Engineer: How does a nanobody grip a site that mixes charged helical side chains, small nonpolar patches and a strand? The target is a Paraburkholderia sugar ABC transporter ATPase, possibly a single domain.

Target sequence: MIYASSARSASSIANCLEGRLPRVHTSRDGNTTELSVGSRPDESYFVTLTPNGHGSVIRVTHGASASNDPPEEELRYAVARCTT

Starting nanobody, numbered sequentially: QVQLVESGGGMVQPGGSLRLSCAASGFSDEDDMHSWVRRAPGKGPEWVSDISQRRNNTYYADSVKGRFTISRDNAKNTLYLQMNSLKPEDTALYYCVKITLGRDTITNSWGQGTQVTVSS

Predicted structure:
């Protein structure tokens, strides 16, 4: 789906995404921060944030649902803003 | 290929104003986003503001809302950040960033930065 690299910490990126996207749930497991985006149980997107050096690697995958809520364009702009 | 050159930094007293410029070359504006990011001494990068070309929308960090204004001049390929009511906590190296929204990736191009120092 989407791959990005950022100088920002995973917590900074996660907080930014929570403020810009609807229906975000965030969980942490070790060094990995995972966000689901969209209404349960049909979340449209999953965002994985992994530390890498001084920053983070961001991976976005589409959920199993066919839904695009929010629209993929809105997700892409939020990720772009929050990883800058 | 993309080159970004920031200018307009300097030393100013609290309450003062500065306008930063970012001259860009060798790129298309389609589906691109432009941002200002700052790095204060001893801290990691902090997002300040962005402007998206397609939507022509502007967004600001809460810490600068009402004081900073991002704009761009497409004819000159130049991005601006007008900074008013400056505070000591705005002291940082300010970078212009171009964000390219590829189909499967998001990539960034960074300028060299321009120093802003707010000191009484």
């Amino acid at each position: 789906m989407i791959y990005a690299s950022s100088a920002r910490s995973a917590s900074s990126i996660a907080n930014c995404l929570e403020g810009r996207l609807p229906r975000v749930h965030t969980s942490r497991d070790g060094n990995t921060t995972e966000l689901s985006v969209g209404s349960r149980p049909d979340e449209s997107y999953f965002v994985t944030l992994t530390p890498n050096g001084h920053g983070s690697v961001i991976r976005v995958t589409h959920g199993a649902s066919a839904s695009n809520d929010p629209p993929e364009e809105e997700l892409r702009y939020a990720v772009a803003r929050c990883t800058t | 290929q993309v080159q970004l050159v920031e200018s307009g930094g300097g030393m100013v007293q609290p309450g003062g104003s500065l306008r930063l410029s970012c001259a860009a070359s060798g790129f298309s504006d389609e589906d691109d986003m432009h941002s200002w990011v700052r790095r204060a001494p001893g801290k990691g990068p902090e997002w300040v503001s962005d402007i998206s070309q397609r939507r022509n929308n502007t967004y600001y960090a809460d810490s600068v809302k009402g004081r900073f204004t991002i704009s761009r001049d497409n004819a000159k390929n130049t991005l601006y950040l007008q900074m008013n009511s400056l505070k000591p906590e705005d002291t940082a190296l300010y970078y212009c960033v171009k964000i390219t929204l590829g189909r499967d990736t998001i990539t960034n191009s960074w300028g060299q930065g321009t120093q802003v120092t707010v000191s009484s």

Analyst: The structures here are computed, and every outcome reflects a predicted interface rather than a measured affinity.

Engineer: What comes of changing the binder's CDR3 arginine 103 to glutamate, aspartate 104 to tyrosine and asparagine 108 to histidine?

Analyst: The starting nanobody has no reliable placement, so its contacts are unknown. This design ranks far higher and becomes the parent sequence. Glu103 makes a backbone hydrogen bond with target Arg76, Tyr104 pairs backbones with target Tyr3, and His108 packs against and hydrogen-bonds to target Thr83 and Thr84. Anchoring both strand and helix probably helps, though no single substitution can be credited.

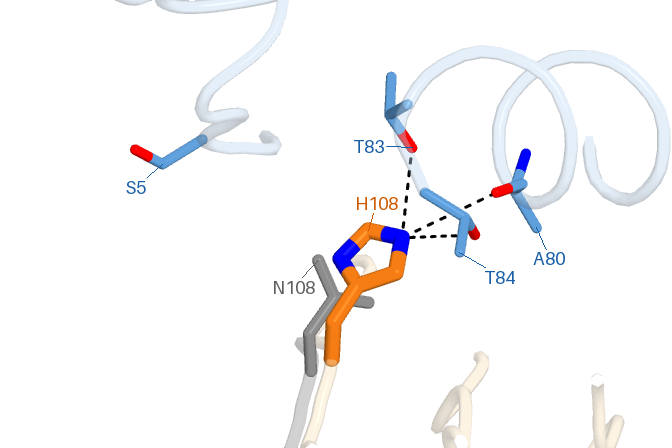
Asparagine 108 to histidine, old side chain gray and new orange, with target Ala80, Thr83 and Thr84 in blue. Only one of the repeated predictions is pictured each time, with dashes for its possible hydrogen bonds; some don't hold up in repeat predictions, and the text doesn't count them.

Engineer: And glutamate 30 to aspartate with serine 52 to arginine?

Analyst: Glu30 in CDR1 has no stable partner, while Ser52 in CDR2 lies against target Tyr77. The design scores above the parent sequence and replaces it. Asp30 stays unengaged, but Arg52 keeps the tyrosine contact and adds a salt bridge to target Glu74, the likely benefit.

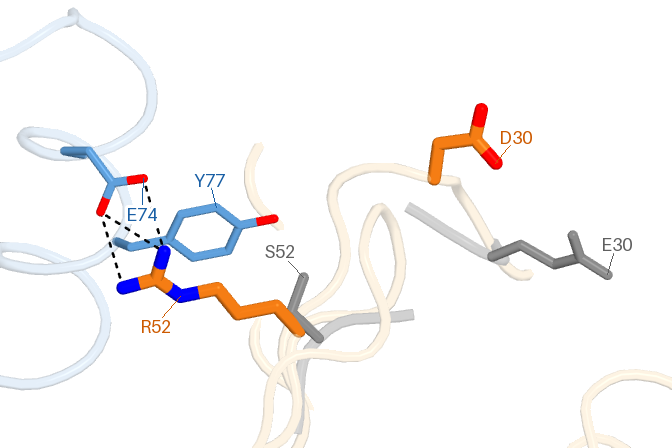
Serine 52 to arginine and glutamate 30 to aspartate, with target Glu74 and Tyr77.

Engineer: What about arginine 54 to glycine?

Analyst: This CDR2 arginine makes no lasting contact. The ranking hardly moves, and the parent sequence stays. Glycine makes none either, suggesting a dispensable side chain.

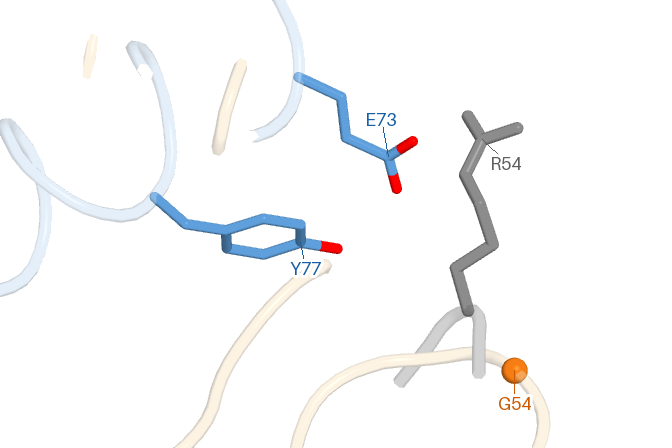
Arginine 54 to glycine, with target Glu73 and Tyr77.

Engineer: Aspartate 50 to asparagine, threonine 105 to arginine and isoleucine 106 to leucine?

Analyst: Asp50 forms a salt bridge with target Arg81, and Thr105 grazes target Tyr3. Ile106 pairs backbones with that tyrosine and nestles against target Ile2, Val79 and Ala80. The calculation strongly disfavors this design. No dependable complex emerges, perhaps because the charge pair is lost or the nonpolar fit altered.

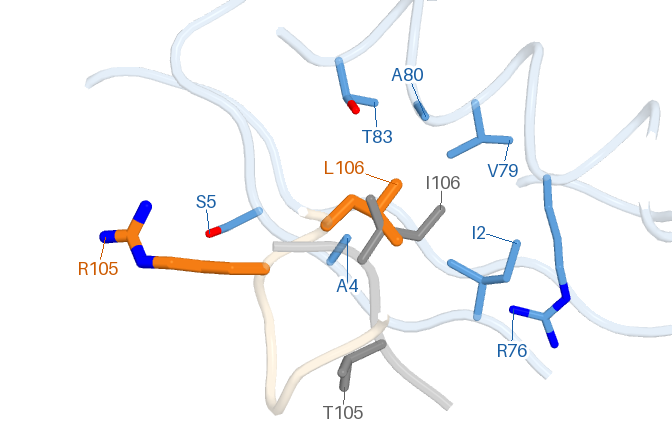
Isoleucine 106 to leucine and threonine 105 to arginine, with target Ile2, Val79 and Ala80.

Engineer: Aspartate 30 to glycine with arginine 54 to asparagine?

Analyst: Neither original residue engages the target steadily. The design scores level with the parent sequence, which stays. Asn54 gains a hydrogen bond to target Tyr77 while Glu103 loses its bond to target Arg76, possibly an even trade.

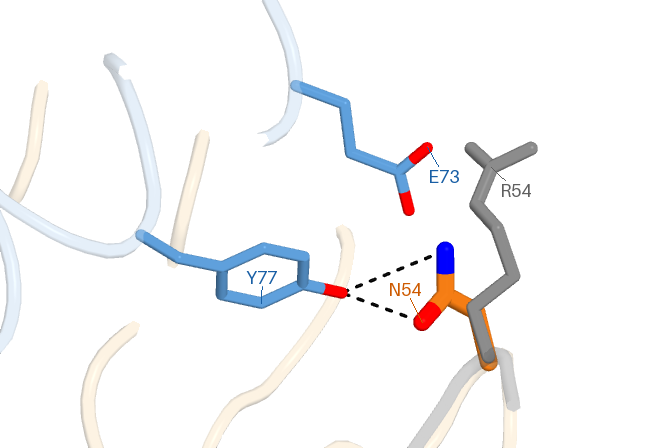
Arginine 54 to asparagine, with target Glu73 and Tyr77.

Engineer: How do leucine 101 to proline and glutamate 103 to arginine fare?

Analyst: Both CDR3 residues make backbone hydrogen bonds with target Arg76, and Leu101 rests against target Arg76, Tyr77 and Ala80. The design ranks about equally and is not adopted. Pro101 keeps all but the alanine contact, while Arg103 only brushes the target. Binder Gly102 loses its bond to target Arg76, but Ile106 gains packing there, which may compensate.

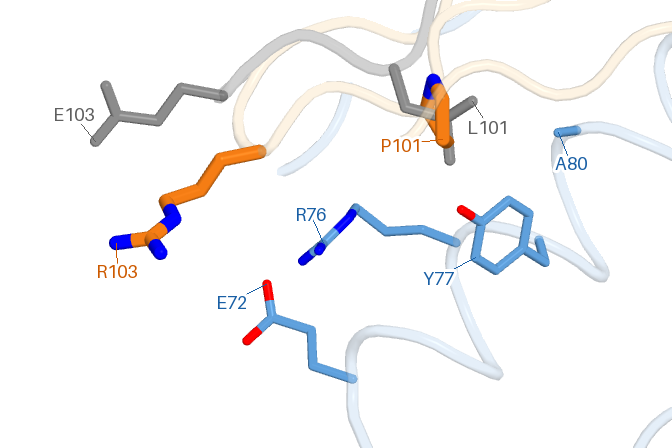
Leucine 101 to proline and glutamate 103 to arginine, with target Arg76, Tyr77 and Ala80.

Engineer: Aspartate 31 to glutamate with leucine 101 to alanine?

Analyst: Asp31 in CDR1 skims target Tyr77, while Leu101 covers the helix. This design is expected to be a much weaker binder. Neither replacement holds a contact, although Arg52 gains a salt bridge to target Glu73. Alanine is probably too short, but the effects are not separated.

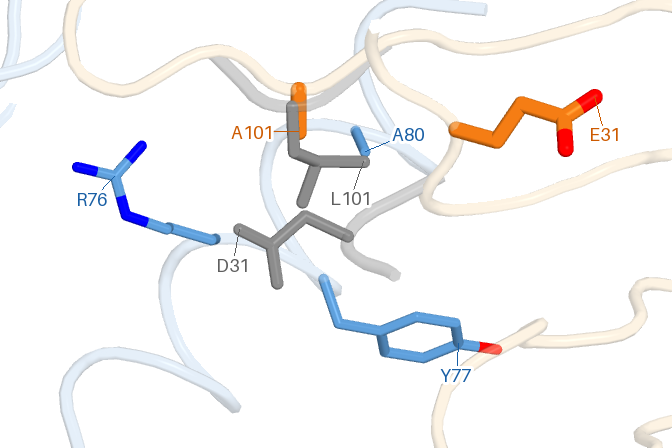
Leucine 101 to alanine and aspartate 31 to glutamate, with target Arg76, Tyr77 and Ala80.

Engineer: Arginine 52 to glycine, valine 97 to glutamate and threonine 105 to tyrosine?

Analyst: Arg52 engages target Glu74 and Tyr77, Val97 in CDR3 meets target Thr84, and Thr105 grazes target Tyr3. The design ranks far lower. Its placement becomes uncertain, plausibly from deleting a salt bridge and putting charge into a packed position.

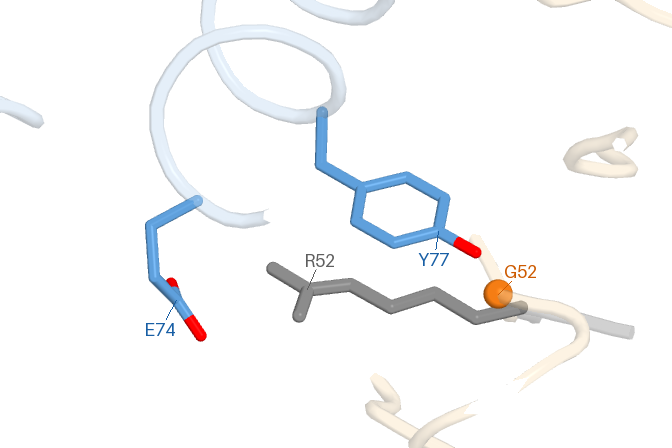
Arginine 52 to glycine, with target Glu74 and Tyr77.

Engineer: Aspartate 32 to glutamate, isoleucine 99 to tryptophan and tyrosine 104 to tryptophan?

Analyst: Asp32 lacks a steady partner, Ile99 in CDR3 sits against target Ala80, and Tyr104 pairs with target Tyr3. This scores far below the parent sequence. Glu32 remains unengaged and Trp104 keeps the pairing. Trp99 contacts target Ala80 and Arg81 and hydrogen-bonds to target Thr84. These contacts do not explain the drop, though crowding is possible.

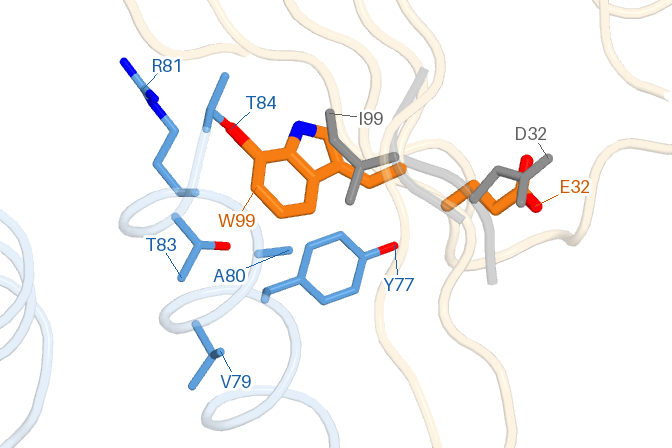
Isoleucine 99 to tryptophan and aspartate 32 to glutamate, with target Ala80, Arg81 and Thr84.

Engineer: What does leucine 101 to isoleucine do alone?

Analyst: Leucine spans target Arg76, Tyr77 and Ala80. The calculation has no clear preference, so leucine stays. Isoleucine loses the backbone hydrogen bond but covers the same residues, suggesting that packing matters more.

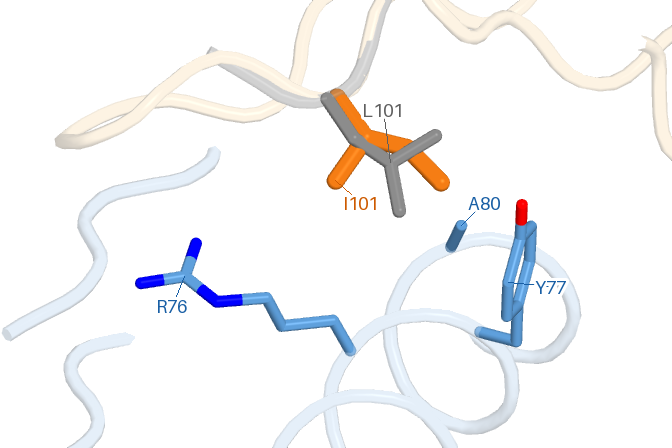
Leucine 101 to isoleucine, with target Arg76, Tyr77 and Ala80.

Engineer: Methionine 33 to tryptophan, valine 97 to tyrosine and leucine 101 to methionine?

Analyst: Met33 in CDR1 lies against target Tyr77, Ala80 and Arg81, Val97 against target Thr84, and Leu101 along the same helix. The design is heavily disfavored by the calculation. It has no trustworthy docking, perhaps because the aromatic rings overfill the interface.

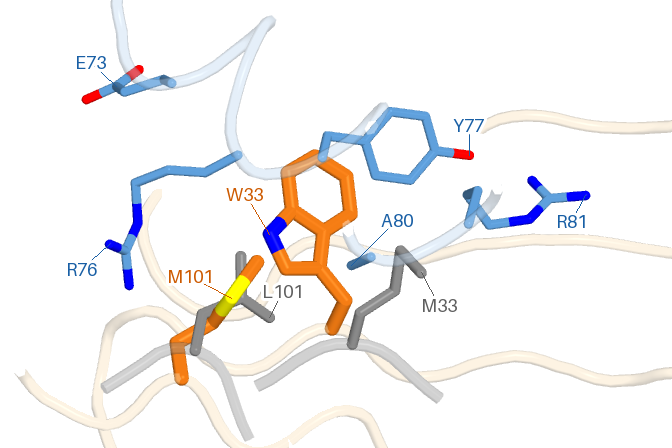
Leucine 101 to methionine and methionine 33 to tryptophan, with target Tyr77, Ala80 and Arg81.

Engineer: And isoleucine 99 to alanine?

Analyst: Ile99 presses on target Ala80. The design ranks higher and becomes the parent sequence. Ala99 scarcely reaches that alanine, while binder Asp31 gains a hydrogen bond to target Tyr77 despite approaching the like-charged target Glu73. Less bulk may let the surrounding loops settle.

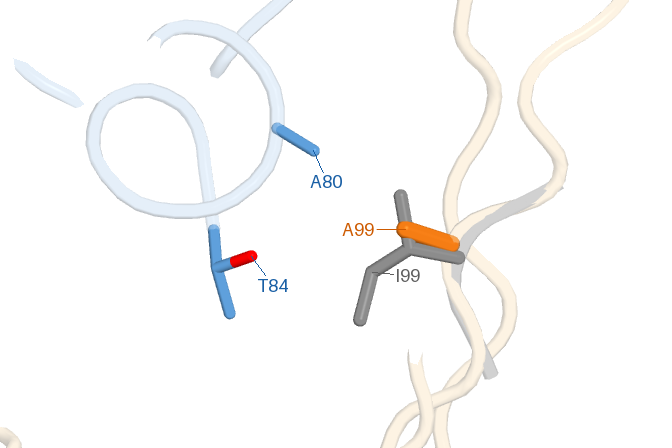
Isoleucine 99 to alanine, with target Ala80 and Thr84.

Engineer: And alanine 99 to tyrosine?

Analyst: Ala99 has only that light contact with target Ala80. The design scores far below the parent sequence. Tyr99 packs against target Ala80 and Thr84 and hydrogen-bonds to the latter, but Asp31 and Leu101 lose their bonds to target Tyr77 and Arg76. Bulk here seems to displace neighboring contacts.

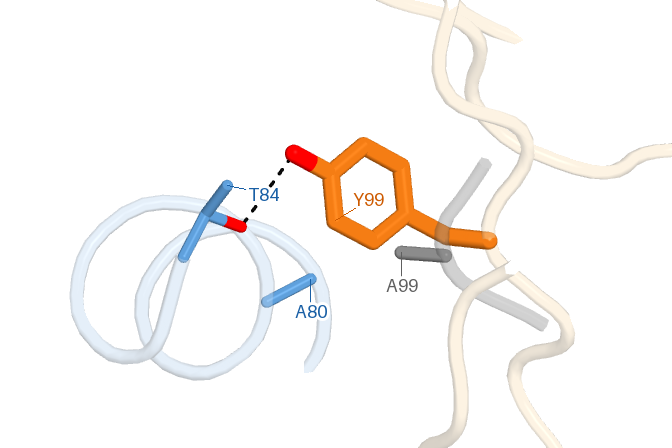
Alanine 99 to tyrosine, with target Ala80 and Thr84.

Engineer: Arginine 54 to methionine, isoleucine 106 to arginine and histidine 108 to lysine?

Analyst: Arg54 now brushes target Glu73 and Tyr77. Ile106 links the target's strand and helix, and His108 hydrogen-bonds to target Thr83, Thr84 and the Ala80 backbone. A much weaker binder is expected. No convincing arrangement remains, probably because arginine suits the nonpolar patch poorly or lysine cannot reproduce histidine's bonds.

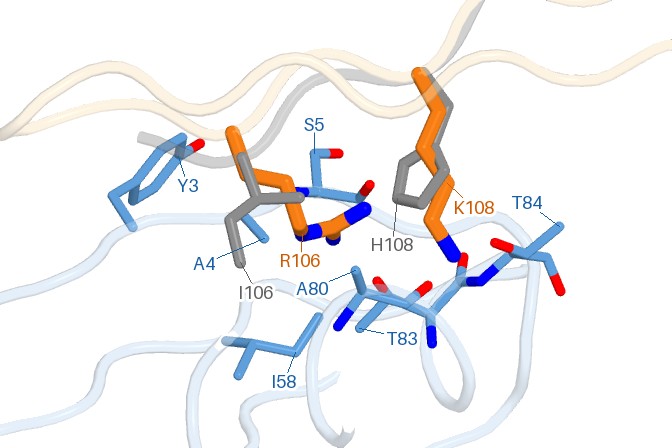
Isoleucine 106 to arginine and histidine 108 to lysine, overlaid on the parent's pose, with target Tyr3, Ala80, Thr83 and Thr84.

Engineer: Arginine 55 to threonine, asparagine 57 to threonine and leucine 101 to isoleucine?

Analyst: The CDR2 pair has no regular partners, while Leu101 covers target Arg76, Tyr77 and Ala80. The ranking is essentially unchanged, so the parent sequence stays. The threonines remain unengaged and Ile101 preserves the packing. Gains elsewhere, including a salt bridge from Arg54 to target Glu73, may offset hydrogen bonds lost at binder positions 31 and 101.

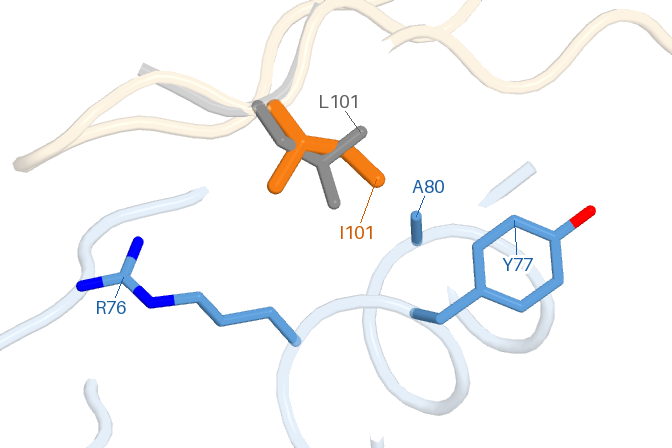
Leucine 101 to isoleucine, with target Arg76, Tyr77 and Ala80.

Engineer: What about leucine 101 to glycine?

Analyst: Leucine supplies helix packing and a backbone bond to target Arg76. This design ranks far lower. Gly101 merely grazes that arginine, and new salt bridges from Arg52 and Arg54 to target Glu73 do not rescue it. Lost nonpolar surface is the likely cause, perhaps with added flexibility.

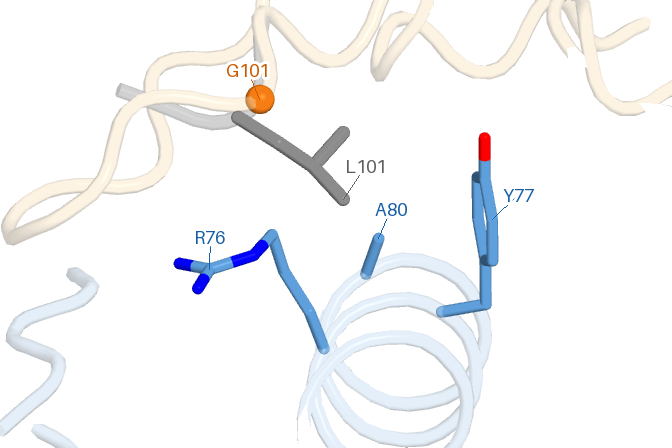
Leucine 101 to glycine, with target Arg76, Tyr77 and Ala80.

Engineer: Aspartate 31 to asparagine with glutamine 53 to isoleucine?

Analyst: Asp31 sits near target Glu73 and hydrogen-bonds to target Tyr77, which Gln53 skims. The design ties roughly with the parent sequence and is not kept. Asn31 only brushes the tyrosine, and Ile53 disengages. Relief of repulsion may balance the lost bonds, including Asp50's salt bridge to target Arg81.

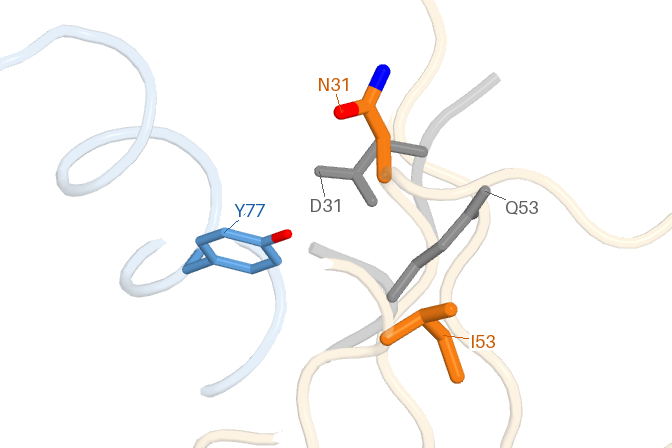
Aspartate 31 to asparagine and glutamine 53 to isoleucine, with target Tyr77.

Engineer: Which design is best overall?

Analyst: The one carrying Asp30, Arg52, Ala99, Glu103, Tyr104 and His108 ranks far above the start, with a confidently predicted interface.

Its sequence: QVQLVESGGGMVQPGGSLRLSCAASGFSDDDDMHSWVRRAPGKGPEWVSDIRQRRNNTYYADSVKGRFTISRDNAKNTLYLQMNSLKPEDTALYYCVKATLGEYTITHSWGQGTQVTVSS

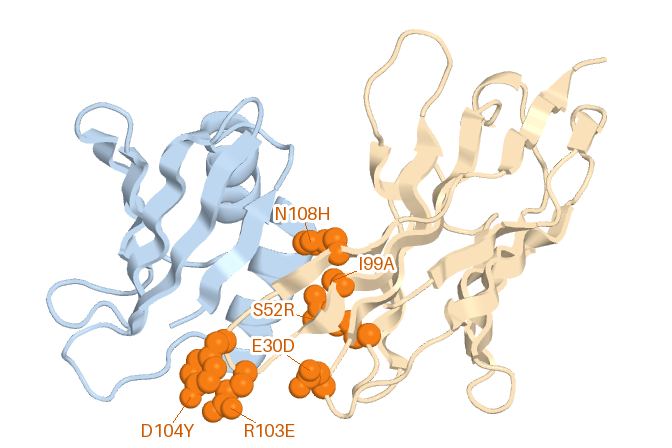
The final complex, target pale blue and binder pale orange, with side chains that differ from the start as orange spheres.

Engineer: What does this target want from a binder?

Analyst: The predictions favor backbone pairing from binder positions 104 and 106 to target Tyr3, with nonpolar Met33, Val97 and Ile106 against the helix and its end. Binder position 101 needs a packing side chain: leucine or isoleucine serves, as does proline alongside Arg103. Around that core, the favored design pairs Asp50 with target Arg81, Arg52 with target Glu74, and His108 with target Thr83 and Thr84, though none is varied alone. Binder positions 30, 54, 55 and 57 appear tolerant.

The calculations favor keeping binder position 99 small and avoiding glycine, and probably alanine, at 101. Combined substitutions also caution against large aromatics at 33 and 97, and charge at 97 and 106.